Mutating a minibinder against an anti-sigma factor antagonist

The target is an anti-sigma factor antagonist from Streptosporangiales.

Target sequence: MRLDCRRLADGVVIGVAGELDASSADDLETYVGRVWQPGRPLILDLGGLTFMDSTGLHVLLRVHGEVRRQGGRLHLAAVQDLPARLLQITEVWDALSIHPSAEAAIANLSEPPPPRLRRLMGERPPERR

Starting binder: SNVKTVRFKNLNLLVLMIFALMGLGIGERRFRGPVDIDDVIRKLREYAKRHGEKVSFEKISDRTYEMYDNGKLVATIIQESDNELHVIYHPQ

Here is the predicted structure of the unmutated complex.
């Protein structure tokens, strides 16, 4: 597994390439601890991530919980077919902030929240991620 | 309100989903499929040991367990029927 880092004006993008499993998952968690500033956005660019197993998913979600606990927000970008299937069969996909690319995730950091649907006949606004 | 219900294929996937959702800040989830809560708890203990999670389980009744992390209640696990498990996650 290969990791790289790009700093943003607010937050960081970590590129993850290769396989996320028992042999590599702790390295991801350690790397996040080194480069991510608590309270800031974290984007994981998964465009190079070709495989993820249940051990990798467990550590990914531990990172998510820790980032959330420390006031940040985790975004996933460019999720490939096999990792996406695992997120879907475990029913966690809809609870994650997932974007088609790192650029889309970065743009989302500046986007204002969607308007509430109450402007239309009292209907609840649709949720956006 | 409207609690999301999820069907599960097997016990190992159910256990994975219970732990996965705990990390996501989800308030509760219902799981539909054949279930025995004692088997679920046994598998949760095995999963926690494998992944270095320091959790414990207290049996409250034949159909209810409480899950603790470092002495704090983090989830209540309820067998609602032979085919439904309800997990309530508690904020810290």
């Amino acid at each position: 597994m290969r990791l790289d880092c790009r700093r943003l004006a607010d937050g960081v993008v970590i590129g993850v390439a290769g396989e996320l499993d028992a042999s590599s998952a702790d390295d991801l968690e350690t790397y996040v601890g080194r480069v991510w500033q608590p309270g800031r956005p974290l984007i994981l660019d998964l465009g190079g991530l070709t495989f993820m197993d249940s051990t990798g998913l467990h550590v990914l979600l531990r990172v998510h919980g820790e980032v959330r606990r420390q006031g940040g927000r985790l975004h996933l970008a460019a999720v490939q077919d096999l990792p996406a299937r695992l997120l879907q069969i475990t029913e966690v996909w809809d609870a994650l902030s997932i974007h088609p690319s790192a650029e889309a995730a970065i743009a989302n950091l500046s986007e204002p929240p969607p308007p509430r649907l109450r402007r239309l006949m009292g209907e609840r606004p649709p949720e956006r991620r | 309100s409207n609690v999301k219900t999820v069907r599960f294929k097997n016990l190992n996937l159910l256990v994975l989903m219970i732990f996965a959702l705990m990390g996501l800040g989800i308030g509760e989830r219902r799981f539909r499929g054949p279930v025995d809560i004692d088997d679920v708890i046994r598998k949760l203990r095995e999963y926690a040991k494998r992944h270095g999670e320091k959790v414990s389980f207290e049996k409250i009744s034949d159909r209810t367990y409480e899950m603790y992390d470092n002495g704090k209640l983090v989830a209540t696990i309820i067998q609602e029927s032979d085919n439904e498990l309800h997990v309530i996650y508690h904020p810290q």

None of these binders has been made or assayed, so every structure and binding outcome here is a prediction.

The first design carries L24Q, in the binder's first helix, where the leucine lies against target L61, H64, V92 and A95. The predicted hold on the target is far looser than that of the starting binder, which remains the incumbent. No reliable pose emerges, probably because a polar amide suits this largely hydrophobic patch poorly.

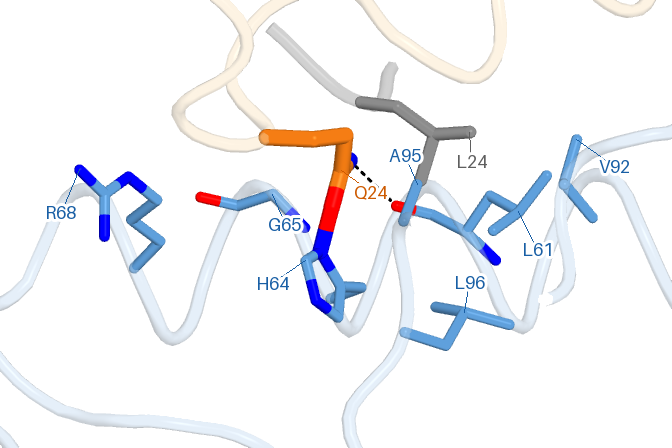
L24Q beside target L61, H64, V92 and A95, with the old side chain gray, the new one orange and target residues blue. Throughout, dashed lines are the polar contacts of just the one model drawn; the description keeps to bonds found in a majority of the models.

Next come V6R in the first strand and L13I and A20F in the first helix. The valine touches target E91, the leucine touches I89, and the alanine grazes L61 and V92. Given these mutations, the design is expected to fall far short of the incumbent. Its placement is uncertain, and no single mutation can be blamed.

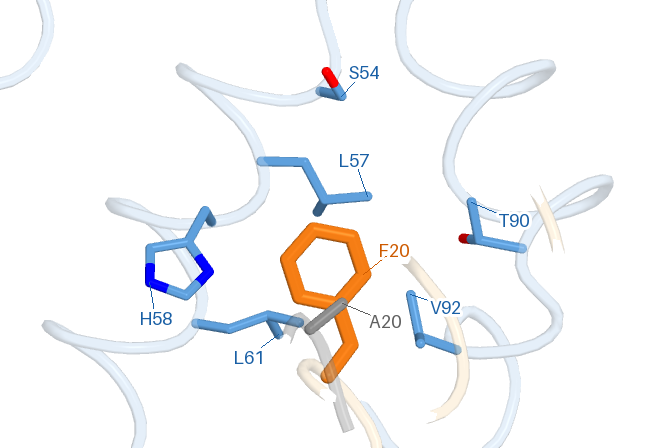
A20F among target L57, L61, T90 and V92.

H51K replaces a second-helix histidine that rests on target T55 and H58. With lysine there, the modelled binder binds far more loosely and finds no dependable pose. A positive charge may be unwelcome so near target R62.

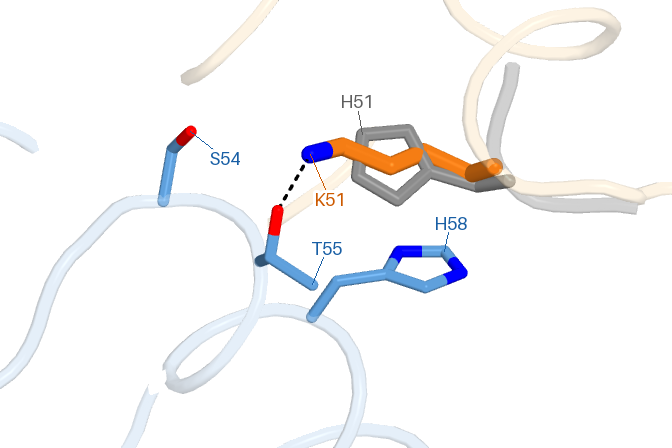
H51K beside target S54, T55 and H58.

M17Y changes a first-helix methionine lying on target T90, while E53K changes a loop glutamate that hydrogen-bonds to target H58 and pairs with R62. The binder bearing both is predicted to engage far less tightly than the incumbent. There is no trustworthy pose, though reversing the charge beside an arginine is a plausible cause.

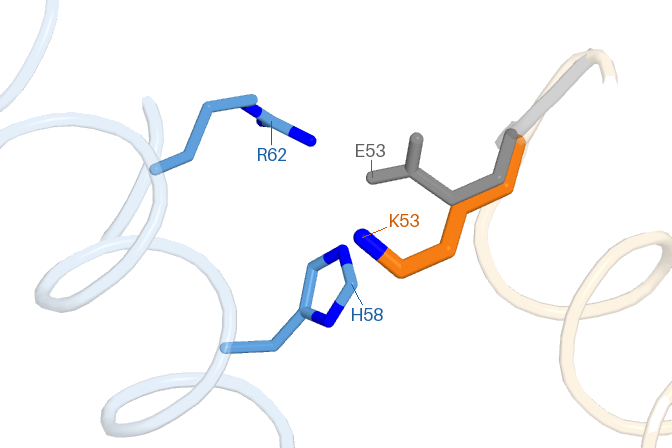
E53K laid onto the earlier design's pose, with target H58 and R62.

L24N, G25E and E53D together alter the leucine on the target's hydrophobic patch, a loop glycine skimming target R68, and the glutamate at target H58 and R62. If the binder acquires them, the computed complex is far less stable. The binding mode is unresolved, but another amide at position 24 may repeat the trouble with glutamine.

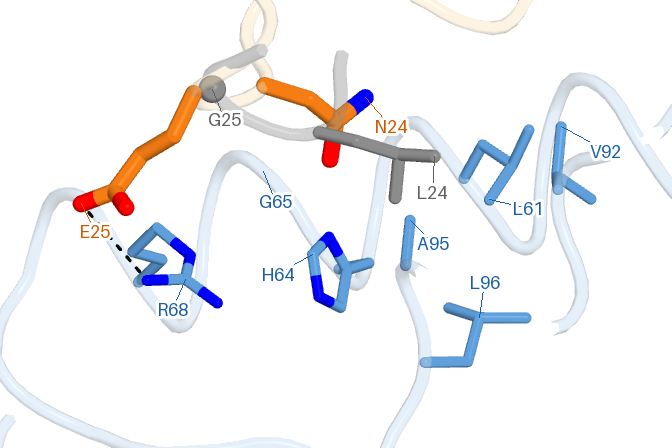
L24N and G25E near target L61, H64, R68 and V92.

The next mutations are L13M, M17L and E53N, at residues touching target I89, T90, and H58 with R62, respectively. The predicted grip is far looser. Losing the charge that pairs with target R62 could contribute, but without a credible pose the effects cannot be separated.

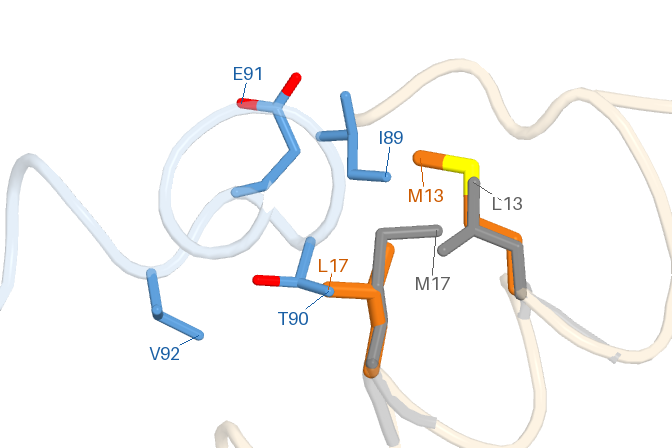
M17L and L13M laid onto the earlier design's pose, with target I89, T90 and E91.

L16I changes a first-helix leucine on target S54 and T90, H51N the histidine on target T55 and H58, and I60V a third-strand residue with no lasting target contact. This design is expected to surpass the incumbent in binding, and all three mutations carry forward. Binder I16 keeps target S54, N51 meets target H58 and makes a backbone hydrogen bond with R62, and binder F19 now reaches H58 too. A better fit around that histidine may explain the gain, though no mutation is isolated.

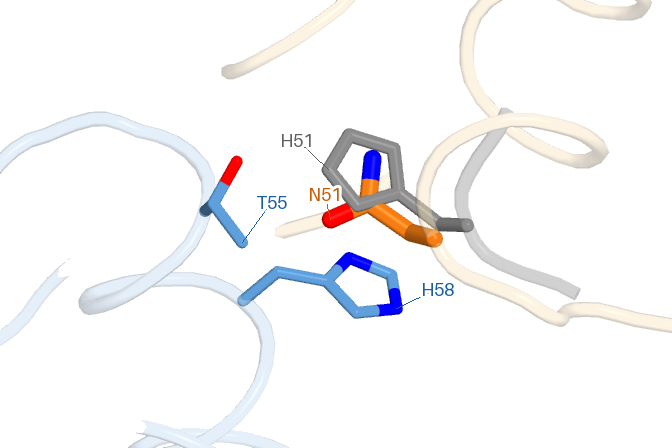
H51N beside target T55 and H58.

R29K alters a second-strand arginine that brushes target E91, and N51W replaces the new asparagine at target H58 and R62. Once both are in place, modelled binding is far weaker. The lysine remains peripheral, while the tryptophan trades the asparagine's contacts for target T55, and binder K4 and M17 let go of target E91. The bulky indole may be shifting the whole binder.

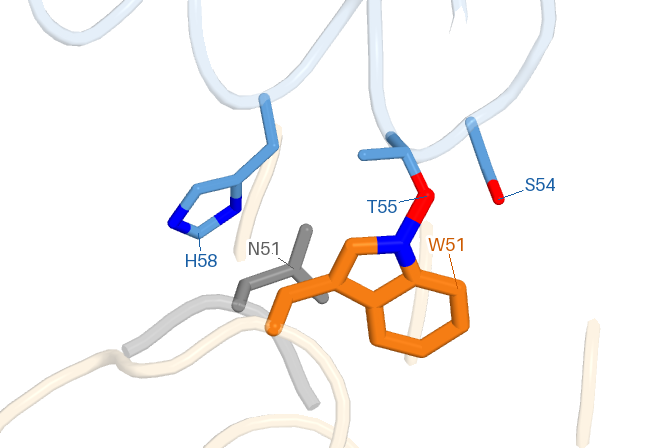
N51W beside target S54, T55 and H58.

A20I and G23Y enlarge first-helix residues that scarcely reach the target, the alanine near its L61 and V92, the glycine near its H64, G65 and R68. The binder bearing them is predicted to engage far more tightly and becomes the incumbent. The isoleucine nestles against target L57, L61 and V92. The tyrosine covers target H58, L61 and R62, with a backbone hydrogen bond to H64. Filling spare room around L61 seems to outweigh binder I16 losing touch with target S54.

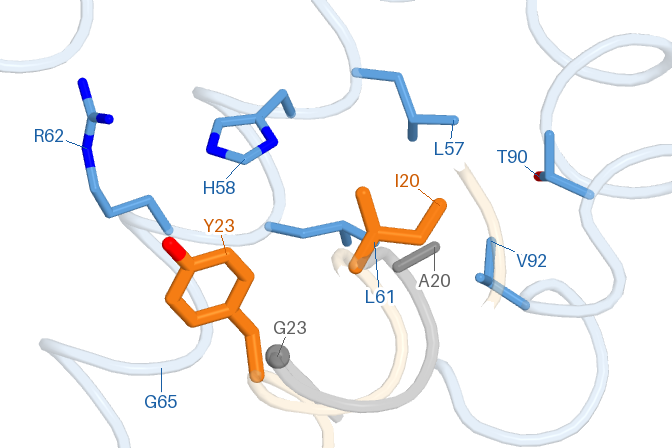
G23Y and A20I with target L57, H58, L61, R62 and V92.

M17Y replaces the methionine now on target T90 and E91, and I20V trims the isoleucine on target L57, L61 and V92. With both, the complex is expected to be far less stable. The tyrosine keeps the methionine's partners and hydrogen-bonds to the E91 backbone, but the valine retains only L61, and binder K4 loses target D94. An added hydrogen bond need not mean a better interface.

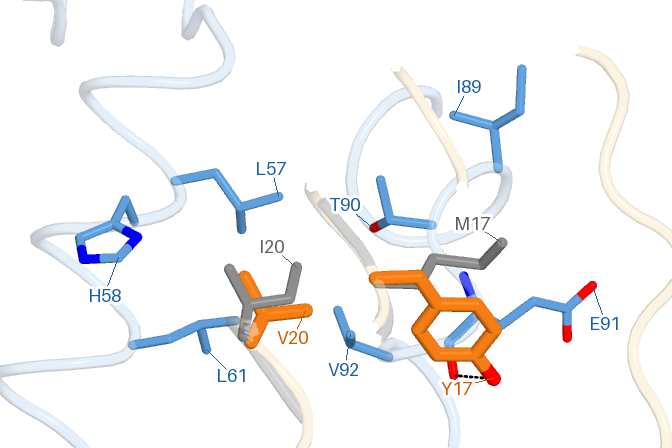
I20V and M17Y with target L57, L61, T90, E91 and V92.

Next are I16T, F19N and Y47H. The isoleucine only skims target S54 and T90, whereas the first-helix phenylalanine and second-helix tyrosine both press on target H58, the tyrosine also hydrogen-bonding to it. The predicted hold is far looser. All the new residues make only glancing contact, and binder N51 and E53 lose H58 as well. Dismantling the aromatic surround of that histidine probably costs more than new contacts from binder I20 and Y23 return.

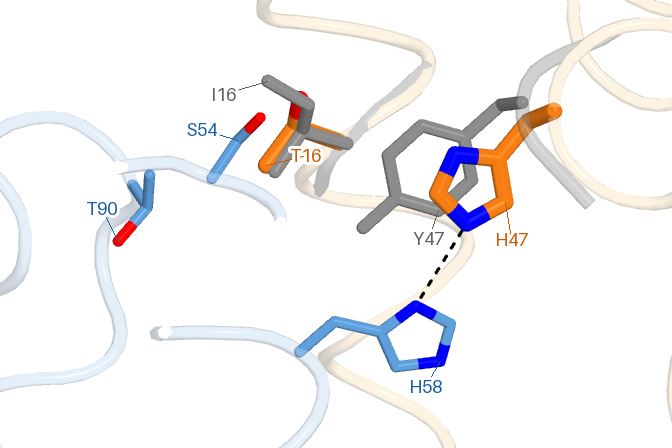
Y47H and I16T with target S54, H58 and T90, the old binder laid onto the new pose.

Y23M alone replaces the tyrosine lying across target H58, L61 and R62. Given this mutation, expected binding falls far below the incumbent's. Methionine touches the same residues, but the backbone hydrogen bond with target H64 goes, as does binder K4's salt bridge to target D94, while binder L24 gains a backbone hydrogen bond with target R68. A flexible chain presumably seats the helix less well than a flat ring.

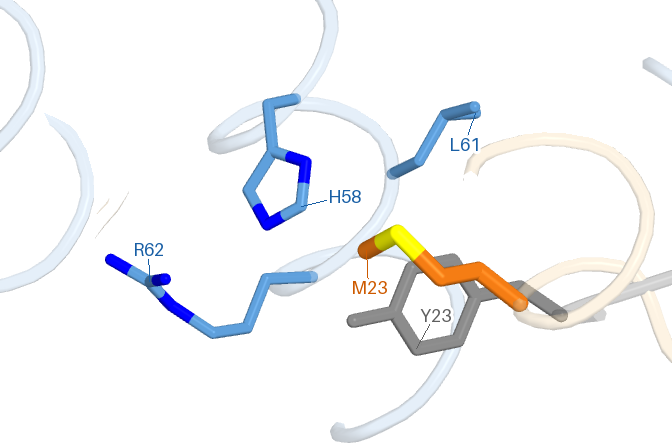
Y23M with target H58, L61 and R62, the old binder laid onto the new pose.

E53D shortens the glutamate that leans on and hydrogen-bonds to target H58 while pairing with R62. With aspartate, the binder is predicted to bind more loosely. The hydrogen bond and salt bridge survive but the packing against H58 does not, suggesting that glutamate's extra methylene matters.

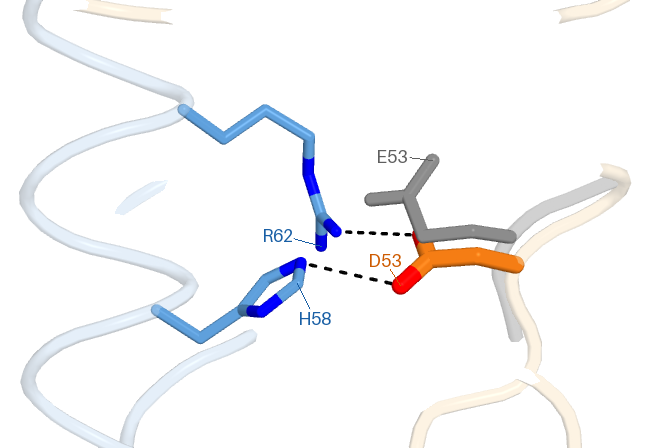
E53D beside target H58 and R62.

K4Y, L13Y and Y23I replace the loop lysine paired with target E91 and D94, the leucine now on target T90, and the tyrosine over target H58, L61 and R62. The modelled binder engages far less tightly than the incumbent. It cannot be placed reliably, so the loss of the charge and of the ring at 23 are only suspects.

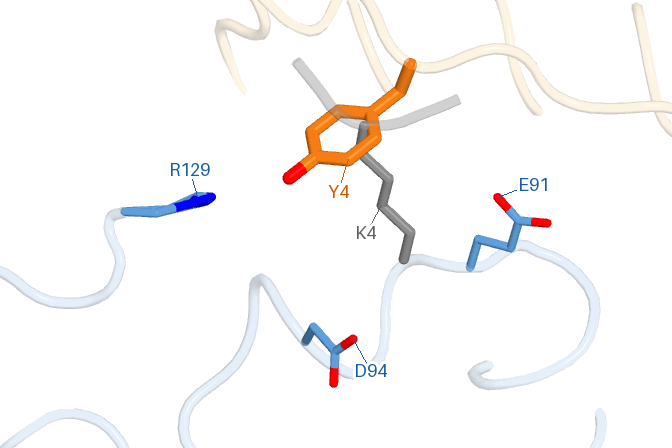
K4Y with target E91, D94 and R129.

G25E changes the glycine near target R68, N51H restores histidine where asparagine meets target H58, and K72R alters a fifth-strand lysine with no persistent target contact. Assuming all three, the computed complex is far less stable. The glutamate forms a salt bridge with R68, the histidine touches T55 and H58, and binder I16 regains target S54, although binder K4 loses target D94. These contacts do not readily explain so large a drop.

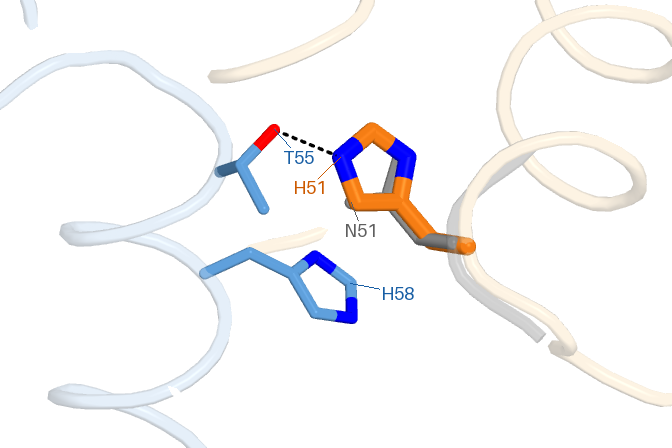
N51H beside target T55 and H58.

I20A returns alanine to the position where isoleucine meets target L57, L61 and V92. The predicted hold is about the same, and the incumbent keeps its isoleucine. Alanine hardly reaches the target and binder K4 loses its salt bridges, but binder I16 picks up target T90 and L24 picks up target L96, perhaps in compensation. This suggests that G23Y supplies most of the gain it shares with A20I, and that M17Y may be more at fault than I20V in their joint design.

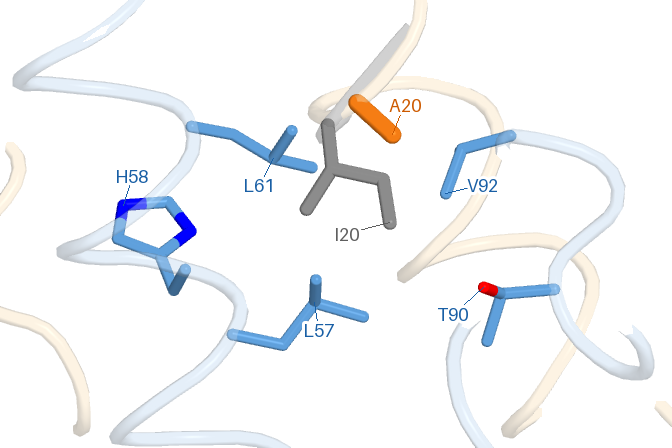
I20A among target L57, L61 and V92.

Y23M again replaces the tyrosine on target H58, L61 and R62, now with G27P at a loop glycine lacking any regular target contact. The design is expected to fall far short of the incumbent. Proline adds no lasting contact, and the bonds to target H64 and D94 disappear as they do with Y23M alone, so the missing ring is probably explanation enough.

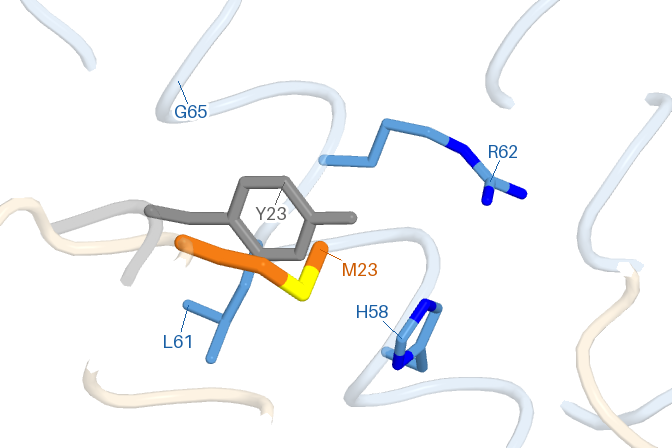
Y23M with target H58, L61, R62 and G65.

Y23F removes just the hydroxyl from that tyrosine over target H58, L61 and R62. With phenylalanine, the binder is predicted to bind more tightly, and the mutation is kept. The same packing and the backbone hydrogen bond with target H64 persist, and binder I20 now also reaches target T90. The ring appears to be what counts, and the hydroxyl may carry a desolvation cost with little return.

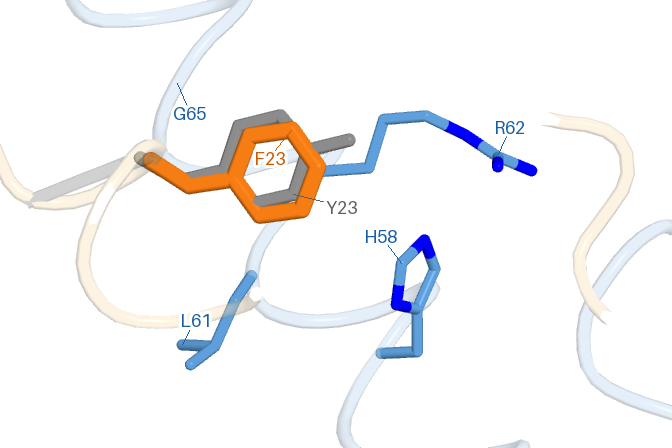
Y23F with target H58, L61, R62 and G65, the old binder laid onto the new pose.

The best design overall carries L16I, A20I, G23F, H51N and I60V, and is predicted to bind far better than the starting binder, with a confidently modelled interface.

Final binder: SNVKTVRFKNLNLLVIMIFILMFLGIGERRFRGPVDIDDVIRKLREYAKRNGEKVSFEKVSDRTYEMYDNGKLVATIIQESDNELHVIYHPQ

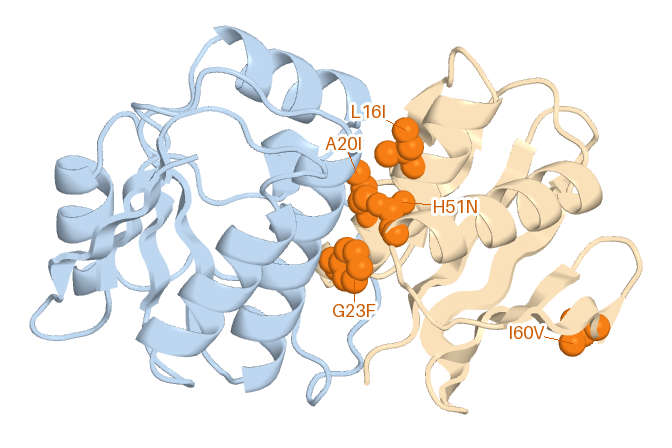
The final complex, target pale blue and binder pale orange, with side chains that differ from the start as orange spheres.

The predictions favor a binder whose first helix lays hydrophobic side chains over target L61 and V92, with an aromatic ring at binder position 23, preferably phenylalanine, and leucine at 24. Position 20 accepts isoleucine or alanine when tyrosine occupies 23. Around target H58 and R62 they favor binder F19, Y47, N51 and E53, though only the glutamate's advantage is shown by a single mutation. Binder M17, V6 and K4 cover target T90, E91 and D94, but the lysine's salt bridges can be lost without a clear predicted penalty. The changes to avoid are a polar amide at 24, methionine at 23, lysine at 51 and a shorter acid at 53, and, less certainly, tryptophan at 51, tyrosine at 17 and smaller polar residues in place of the rings around target H58.